The target is the gliding motility-associated lipoprotein GldH from Phocaeicola.

Target sequence: MAANTHIGSLSKQYHLSLLRPVPLDGWDKSDTLVYTLPNSIPTGNYEAEIGIRYQESYPYRDIWLEVSHNTKDTLTYVTDTLQLFLVDEAGNKTGNGLCGLYQCDLPYKASIPIRTEGSARTFRIVHIMTDNPLTGISDIGIRLRKPENQ

Starting minibinder sequence: MAKKLTKEERNARDDRRRAEALQKEKAKLEKKFPGKFNADIEPGGILAFEFLEGVSDEDFDEIYRALADALGEVDAEEYEAMK

Structure prediction before any mutation:
Amino acid sequence: MAANTHIGSLSKQYHLSLLRPVPLDGWDKSDTLVYTLPNSIPTGNYEAEIGIRYQESYPYRDIWLEVSHNTKDTLTYVTDTLQLFLVDEAGNKTGNGLCGLYQCDLPYKASIPIRTEGSARTFRIVHIMTDNPLTGISDIGIRLRKPENQ
Amino acid sequence: MAKKLTKEERNARDDRRRAEALQKEKAKLEKKFPGKFNADIEPGGILAFEFLEGVSDEDFDEIYRALADALGEVDAEEYEAMK
Repeated sequence: MAANTHIGSLSKQYHLSLLRPVPLDGWDKSDTLVYTLPNSIPTGNYEAEIGIRYQESYPYRDIWLEVSHNTKDTLTYVTDTLQLFLVDEAGNKTGNGLCGLYQCDLPYKASIPIRTEGSARTFRIVHIMTDNPLTGISDIGIRLRKPENQ
Repeated sequence: MAKKLTKEERNARDDRRRAEALQKEKAKLEKKFPGKFNADIEPGGILAFEFLEGVSDEDFDEIYRALADALGEVDAEEYEAMK
């Protein structure tokens, strides 16, 4: 008897989080944050979120980012401009503060194809705020979730 | 003279401190969630964190937050040192 399904072929939930620190003295517009996916990542369609950890001193209600990825075809980057709100409509921060830091995970795309195995597949993020450098951001991350097919 | 107490040298030191904090927290989480995840620090100080089969969204969030908070303590200490 096989356990309910074929062992070793279960295509399960797959969760990957890549969280990159930003220099404490500021995030320069020329500092592209690069996230290289592991070669072993299963192909499929992924839900994507942007993780943001920020300090109490961050002065804005939002952050503007350019996010690029070549996960469908490694020769071609798709670039998105995102406005992500760190506070709700009442102006309350939406992340939990710990050690003076707030953390939130914000929707980016409901479905990003990751097609090519064994090739360098990357996400690239820059900020496009007017500030340069941008201060108050501690970490920026990409969170990828491949839901179970059934 | 290659002091490298520049942005690059600070980043490298910060990466080492973050890796140490990760290993401590990882050991604690492994006791609570044995065999549930892999975590490591990749080049650039990136926390790379994967779930293994059978992890609920709630467990994912708990593990992720614990790891990120451990690194956040290092970040807060480095911020204070800059003053």

All structures and binding outcomes here come from computed models of the complex, not from measurements.

Q: The starting binder is the first baseline. Its R10, in helix 1, has no steady contact with the target. What does R to K at position 10 do?

A: The design ranks about the same, so the mutation is not kept. K10 makes no steady contact either, and exchanging positive side chains away from the target probably matters little.

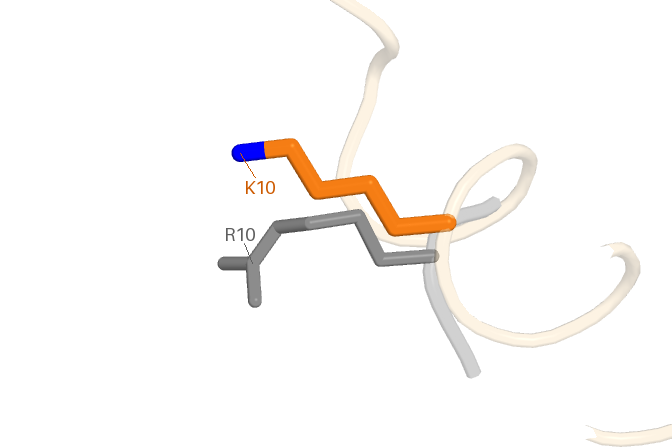
R to K at position 10, with the old binder overlaid on the new pose: old side chain gray, new one orange, and target residues, blue in close-ups, too distant to draw here. The close-ups each come from a single predicted structure, whose polar contacts are dashed; the discussion ignores those that don't recur across predictions.

Q: The binder's loop residue G44 grazes target R20 and P21, while D69 in helix 2 forms a salt bridge with target R53 and rests against L98. What follows from G to E at position 44 with D to Q at position 69?

A: Predicted binding is essentially unchanged, and the baseline stays. E44 forms a salt bridge with target R20, while neutral Q69 loses the one with R53. The gain and loss may cancel, or neither may matter much.

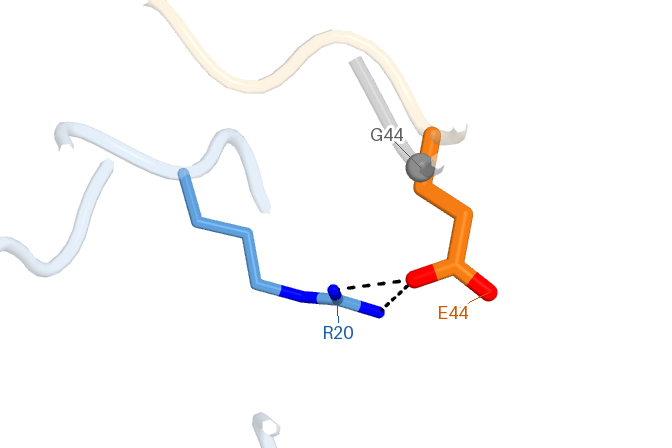
G to E at position 44, with target R20.

Q: Y64, in the binder's helix 2, lies against target S17 and Q103. How does Y to L at position 64 fare?

A: It ranks worse and is dropped. L64 only brushes target S17 and R143, and binder E50 and F51 lose their hydrogen bonds to target Y14 and H15. Leucine probably cannot cover the target's strands as the broad aromatic ring does.

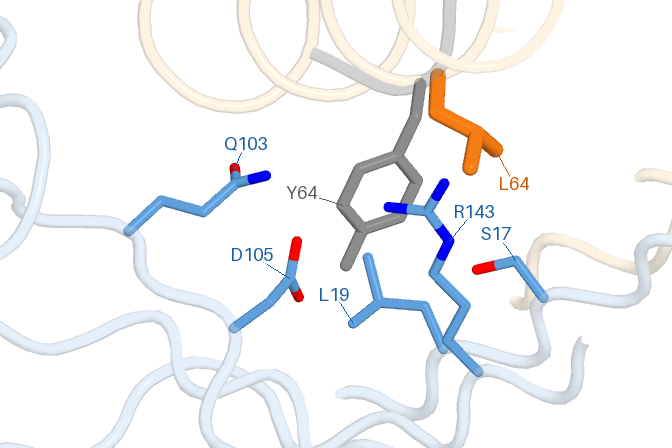
Y to L at position 64, with target S17, L19, Q103, D105 and R143.

Q: F49, in the binder's strand 2, packs against target S17 and shares a backbone hydrogen bond with it. Binder D75, in helix 2, sits near the like-charged target D139. What comes of F to G at position 49 with D to T at position 75?

A: Predicted binding is far weaker, and neither mutation is kept. G49 retains the backbone bond but not the packing, T75 makes only glancing contacts, and binder F51 loses its backbone bond to target H15. Flexible glycine may loosen the pairing strand, though this design alone cannot separate the mutations.

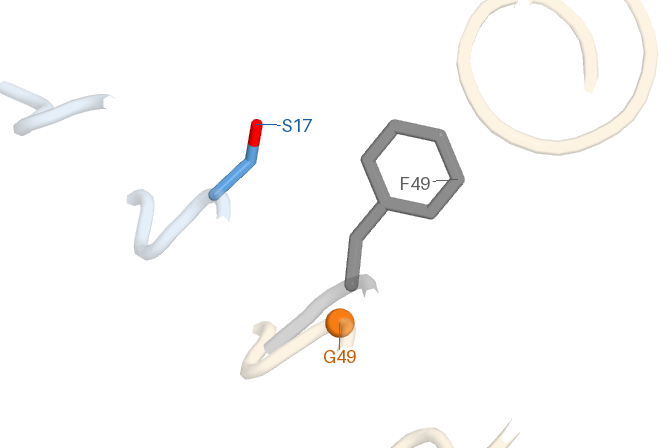
F to G at position 49, with target S17.

Q: Binder D14, in helix 1, has no steady target contact. A68, in helix 2, touches target R53 and hydrogen-bonds to it through its backbone. What happens with D to R at position 14 and A to S at position 68?

A: This design ranks better and becomes the baseline. R14 hydrogen-bonds to the backbone of target V22 and S138 and lies against L24, while S68 bonds to target Q103. Binder K7 and N11 also reach target D25. Arginine's length and serine's hydroxyl plausibly suit these polar groups, but the credit cannot be divided.

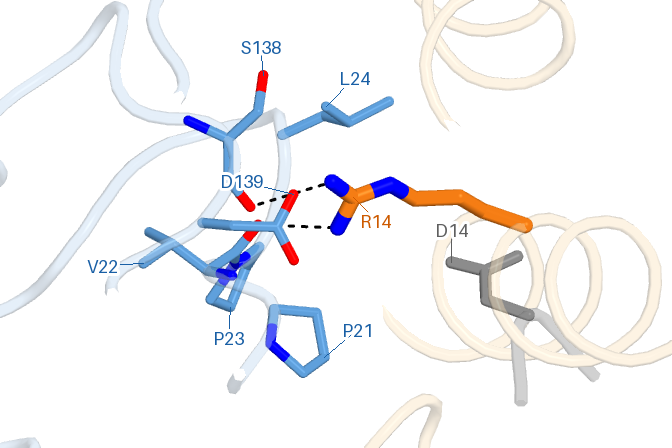
D to R at position 14, with target residues including V22, L24 and S138.

Q: Binder E50, in strand 2, rests against target Y14 and hydrogen-bonds to it. What is the effect of E to F at position 50?

A: The ranking hardly moves, so E50 stays. F50 packs against target S17 instead, apparently trading one contact for another of similar worth.

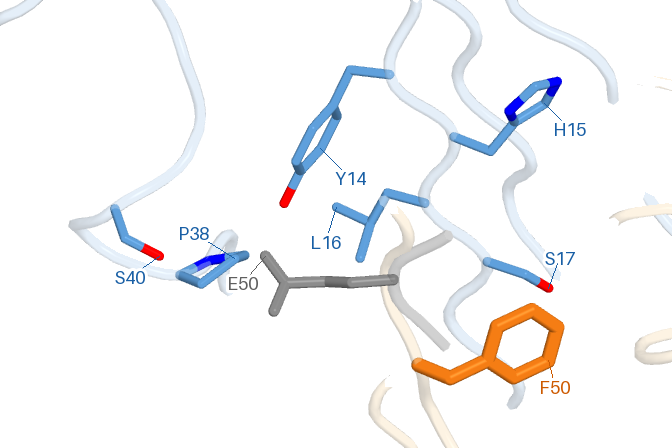
E to F at position 50, with target residues including Y14 and S17.

Q: In the binder's strand 2, G45 skims target L19, and I46 sits against target R20 and P21. How do G to W at position 45 and I to W at position 46 fare together?

A: By the model, the design is about as likely to bind, and the baseline holds. W45 lies against target R20 and makes a backbone hydrogen bond to it, but W46 scarcely reaches L19 and R20. The extra bulk seems merely to relocate the contact.

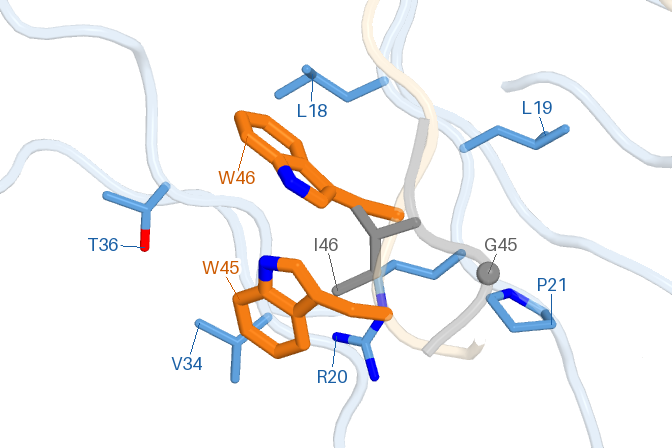
G to W at position 45 and I to W at position 46, with target residues including L19, R20 and P21.

Q: Binder I46 touches target R20 and P21, and D57 in helix 2 just reaches target H15. What about I to V at position 46 with D to L at position 57?

A: The design ranks level with the baseline and is set aside. V46 still packs against target R20, and L57 remains at the fringe of H15. Valine probably preserves enough of isoleucine's branched shape.

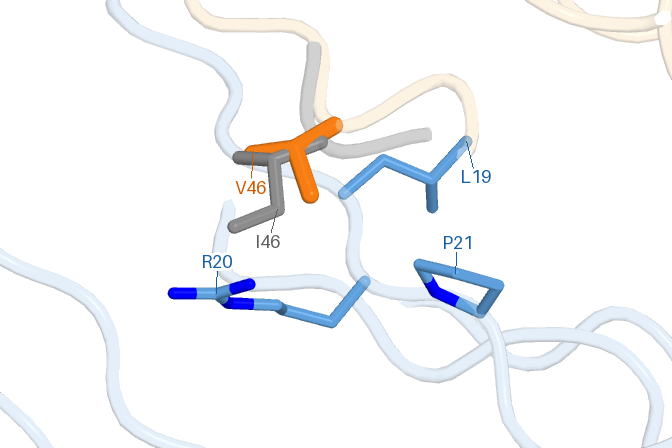
I to V at position 46, with target L19, R20 and P21.

Q: K7, in the binder's helix 1, leans on target D25. What does K to R at position 7 do?

A: Predicted binding stays about the same, and K7 is retained. R7 forms a salt bridge with target D25, touches P23 and bonds to the backbone of G26, while binder N11 loses its bond to D25. Polar contacts like these may gain little because they compete with water.

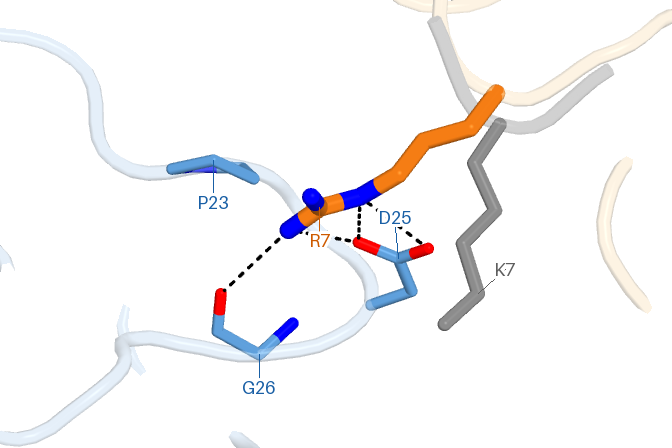
K to R at position 7, with target P23, D25 and G26.

Q: Binder R14 bonds to the backbone of target V22 and S138 and touches L24. Y79, in the binder's helix 2, lies against target Q55. What follows from R to K at position 14 with Y to I at position 79?

A: There is no clear change in rank, and neither is kept. K14 holds on to target L24 but loses the hydrogen bonds, while I79 contacts target L24, Q55 and L101. The added packing may compensate, or those bonds may be dispensable.

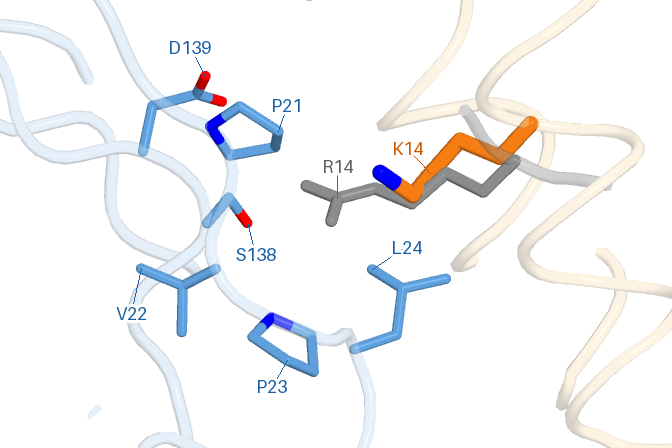
R to K at position 14, with target residues including V22, L24 and S138.

Q: Binder E78, in helix 2, only brushes target L24. How does E to M at position 78 compare?

A: It ranks alongside the baseline, which stays. Methionine could suit a leucine neighbor, but M78 also just skims target L24, probably too lightly to matter.

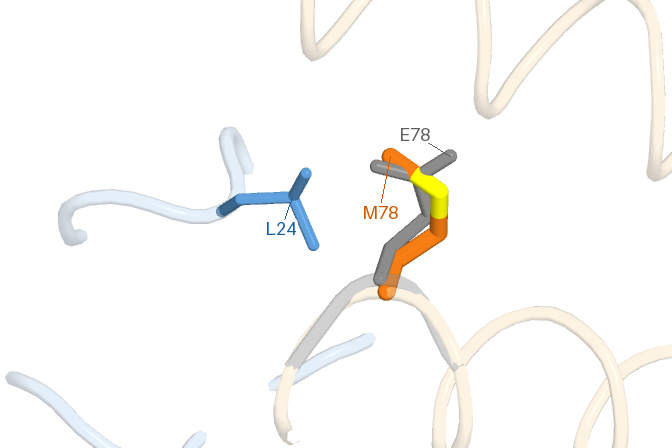
E to M at position 78, with target L24.

Q: F51, in the binder's strand 2, packs against target H15 and pairs with its backbone. What happens with F to A at position 51?

A: Predicted binding is far stronger, making this the new baseline. A51 keeps both interactions with target H15, and binder R18, I46 and L47 now pack against target P21, L18 and L19, respectively. The local contacts do not explain so large a gain, but removing the ring may let the whole strand settle better.

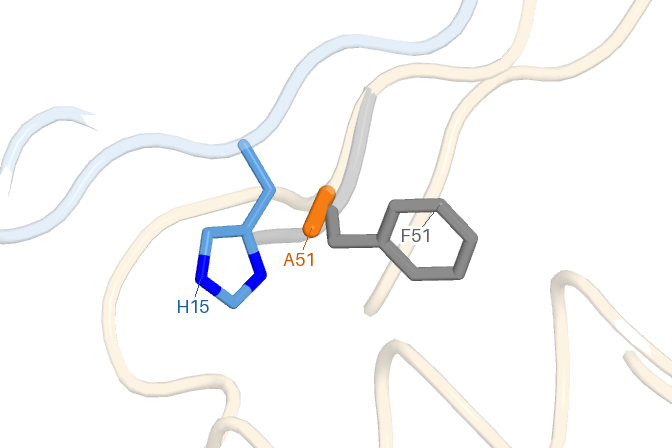
F to A at position 51, with target H15.

Q: Binder F49 rests on target S17 and pairs with its backbone. D75 now forms a salt bridge with target R53, still near the negative D139. What comes of F to V at position 49 with D to T at position 75?

A: By the model, this design is more likely to bind, and both mutations join the baseline. V49 keeps only the backbone bond, while T75 packs against target L101 and removes a negative charge near D139. Neither mutation is isolated. Since T75 also accompanied G49, the contrast suggests that valine supports the strand where glycine does not, although the baselines differed.

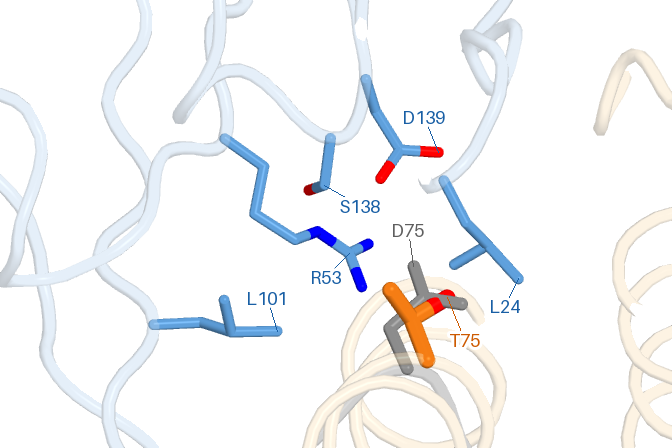
D to T at position 75, with target residues including R53, L101 and D139.

Q: Binder R10 now grazes target L24, and D61 in helix 2 forms a salt bridge with target R143. What is the effect of R to Q at position 10 with D to L at position 61?

A: Predicted binding is little altered, so the baseline stands. Q10 remains peripheral, and L61 lies against target R143. That packing may make up for the lost charge pair.

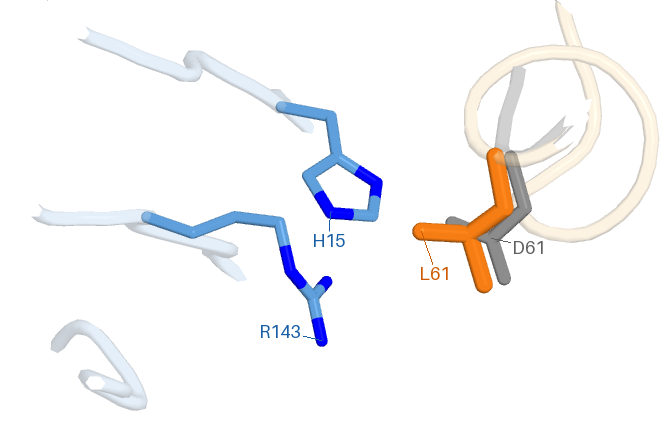
D to L at position 61, with target H15 and R143.

Q: In the binder's helix 2, F60 touches target H15 and A76 touches target L101. How do F to Y at position 60 and A to L at position 76 fare?

A: The design ranks about the same and is not adopted. Y60 adds hydrogen bonds to target S17, and L76 extends to target L98. These added contacts leave the flat result unexplained.

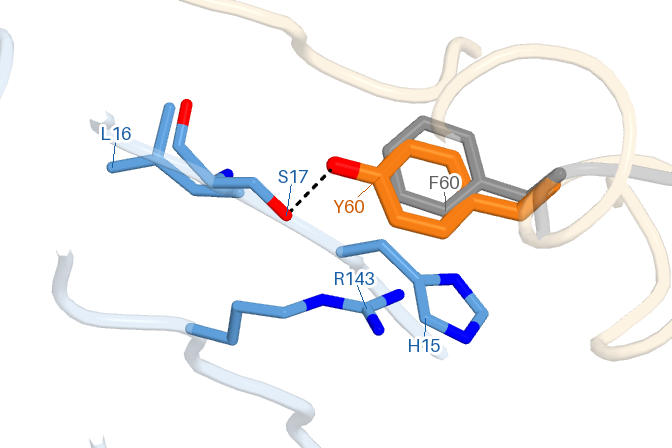
F to Y at position 60, with target H15, L16, S17 and R143.

Q: Binder K7 now forms a salt bridge with target D25, and E50 touches and hydrogen-bonds to target Y14. What about K to H at position 7 with E to V at position 50?

A: Predicted binding is much the same, and the baseline remains. H7 and V50 still pack against the same partners without the polar bonds, suggesting that those bonds contribute little.

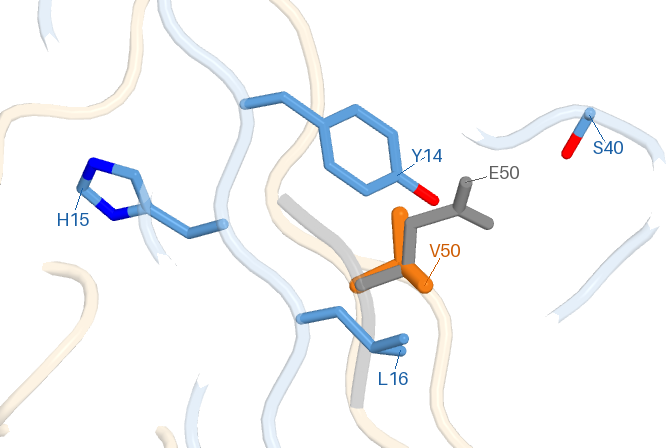
E to V at position 50, with target Y14, H15, L16 and S40.

The best design overall carries R14, V49, A51, S68 and T75. It ranks far better than the start, and its interface is predicted with confidence.

Its sequence: MAKKLTKEERNARRDRRRAEALQKEKAKLEKKFPGKFNADIEPGGILAVEALEGVSDEDFDEIYRALSDALGEVTAEEYEAMK

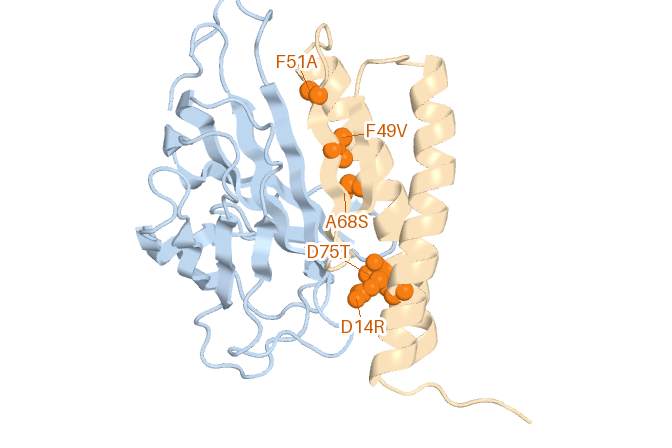
The whole final complex, with the target pale blue, the binder pale orange and side chains that differ from the start as orange spheres.

The predictions favor a binder strand whose positions 47, 49 and 51 pair with the backbone of target L19, S17 and H15. The clearest preference is for small alanine over phenylalanine at 51. A strand-forming residue such as valine appears to suit 49.

In helix 2, the models favor aromatic tyrosine at 64, against target S17 and R143. The best design also places serine at 68 by target R53 and Q103, neutral threonine at 75 by L101, and helix 1's arginine at 14 along the target loop around V22 and L24. Each of those three arrived with another mutation, so its own value is uncertain.

By these predictions, avoid leucine at binder position 64 and probably glycine at 49. Expect little from simply adding bulk at 45 and 46 or extra hydrogen bonds at 7 and 60, since more contacts alone do not ensure stronger predicted binding.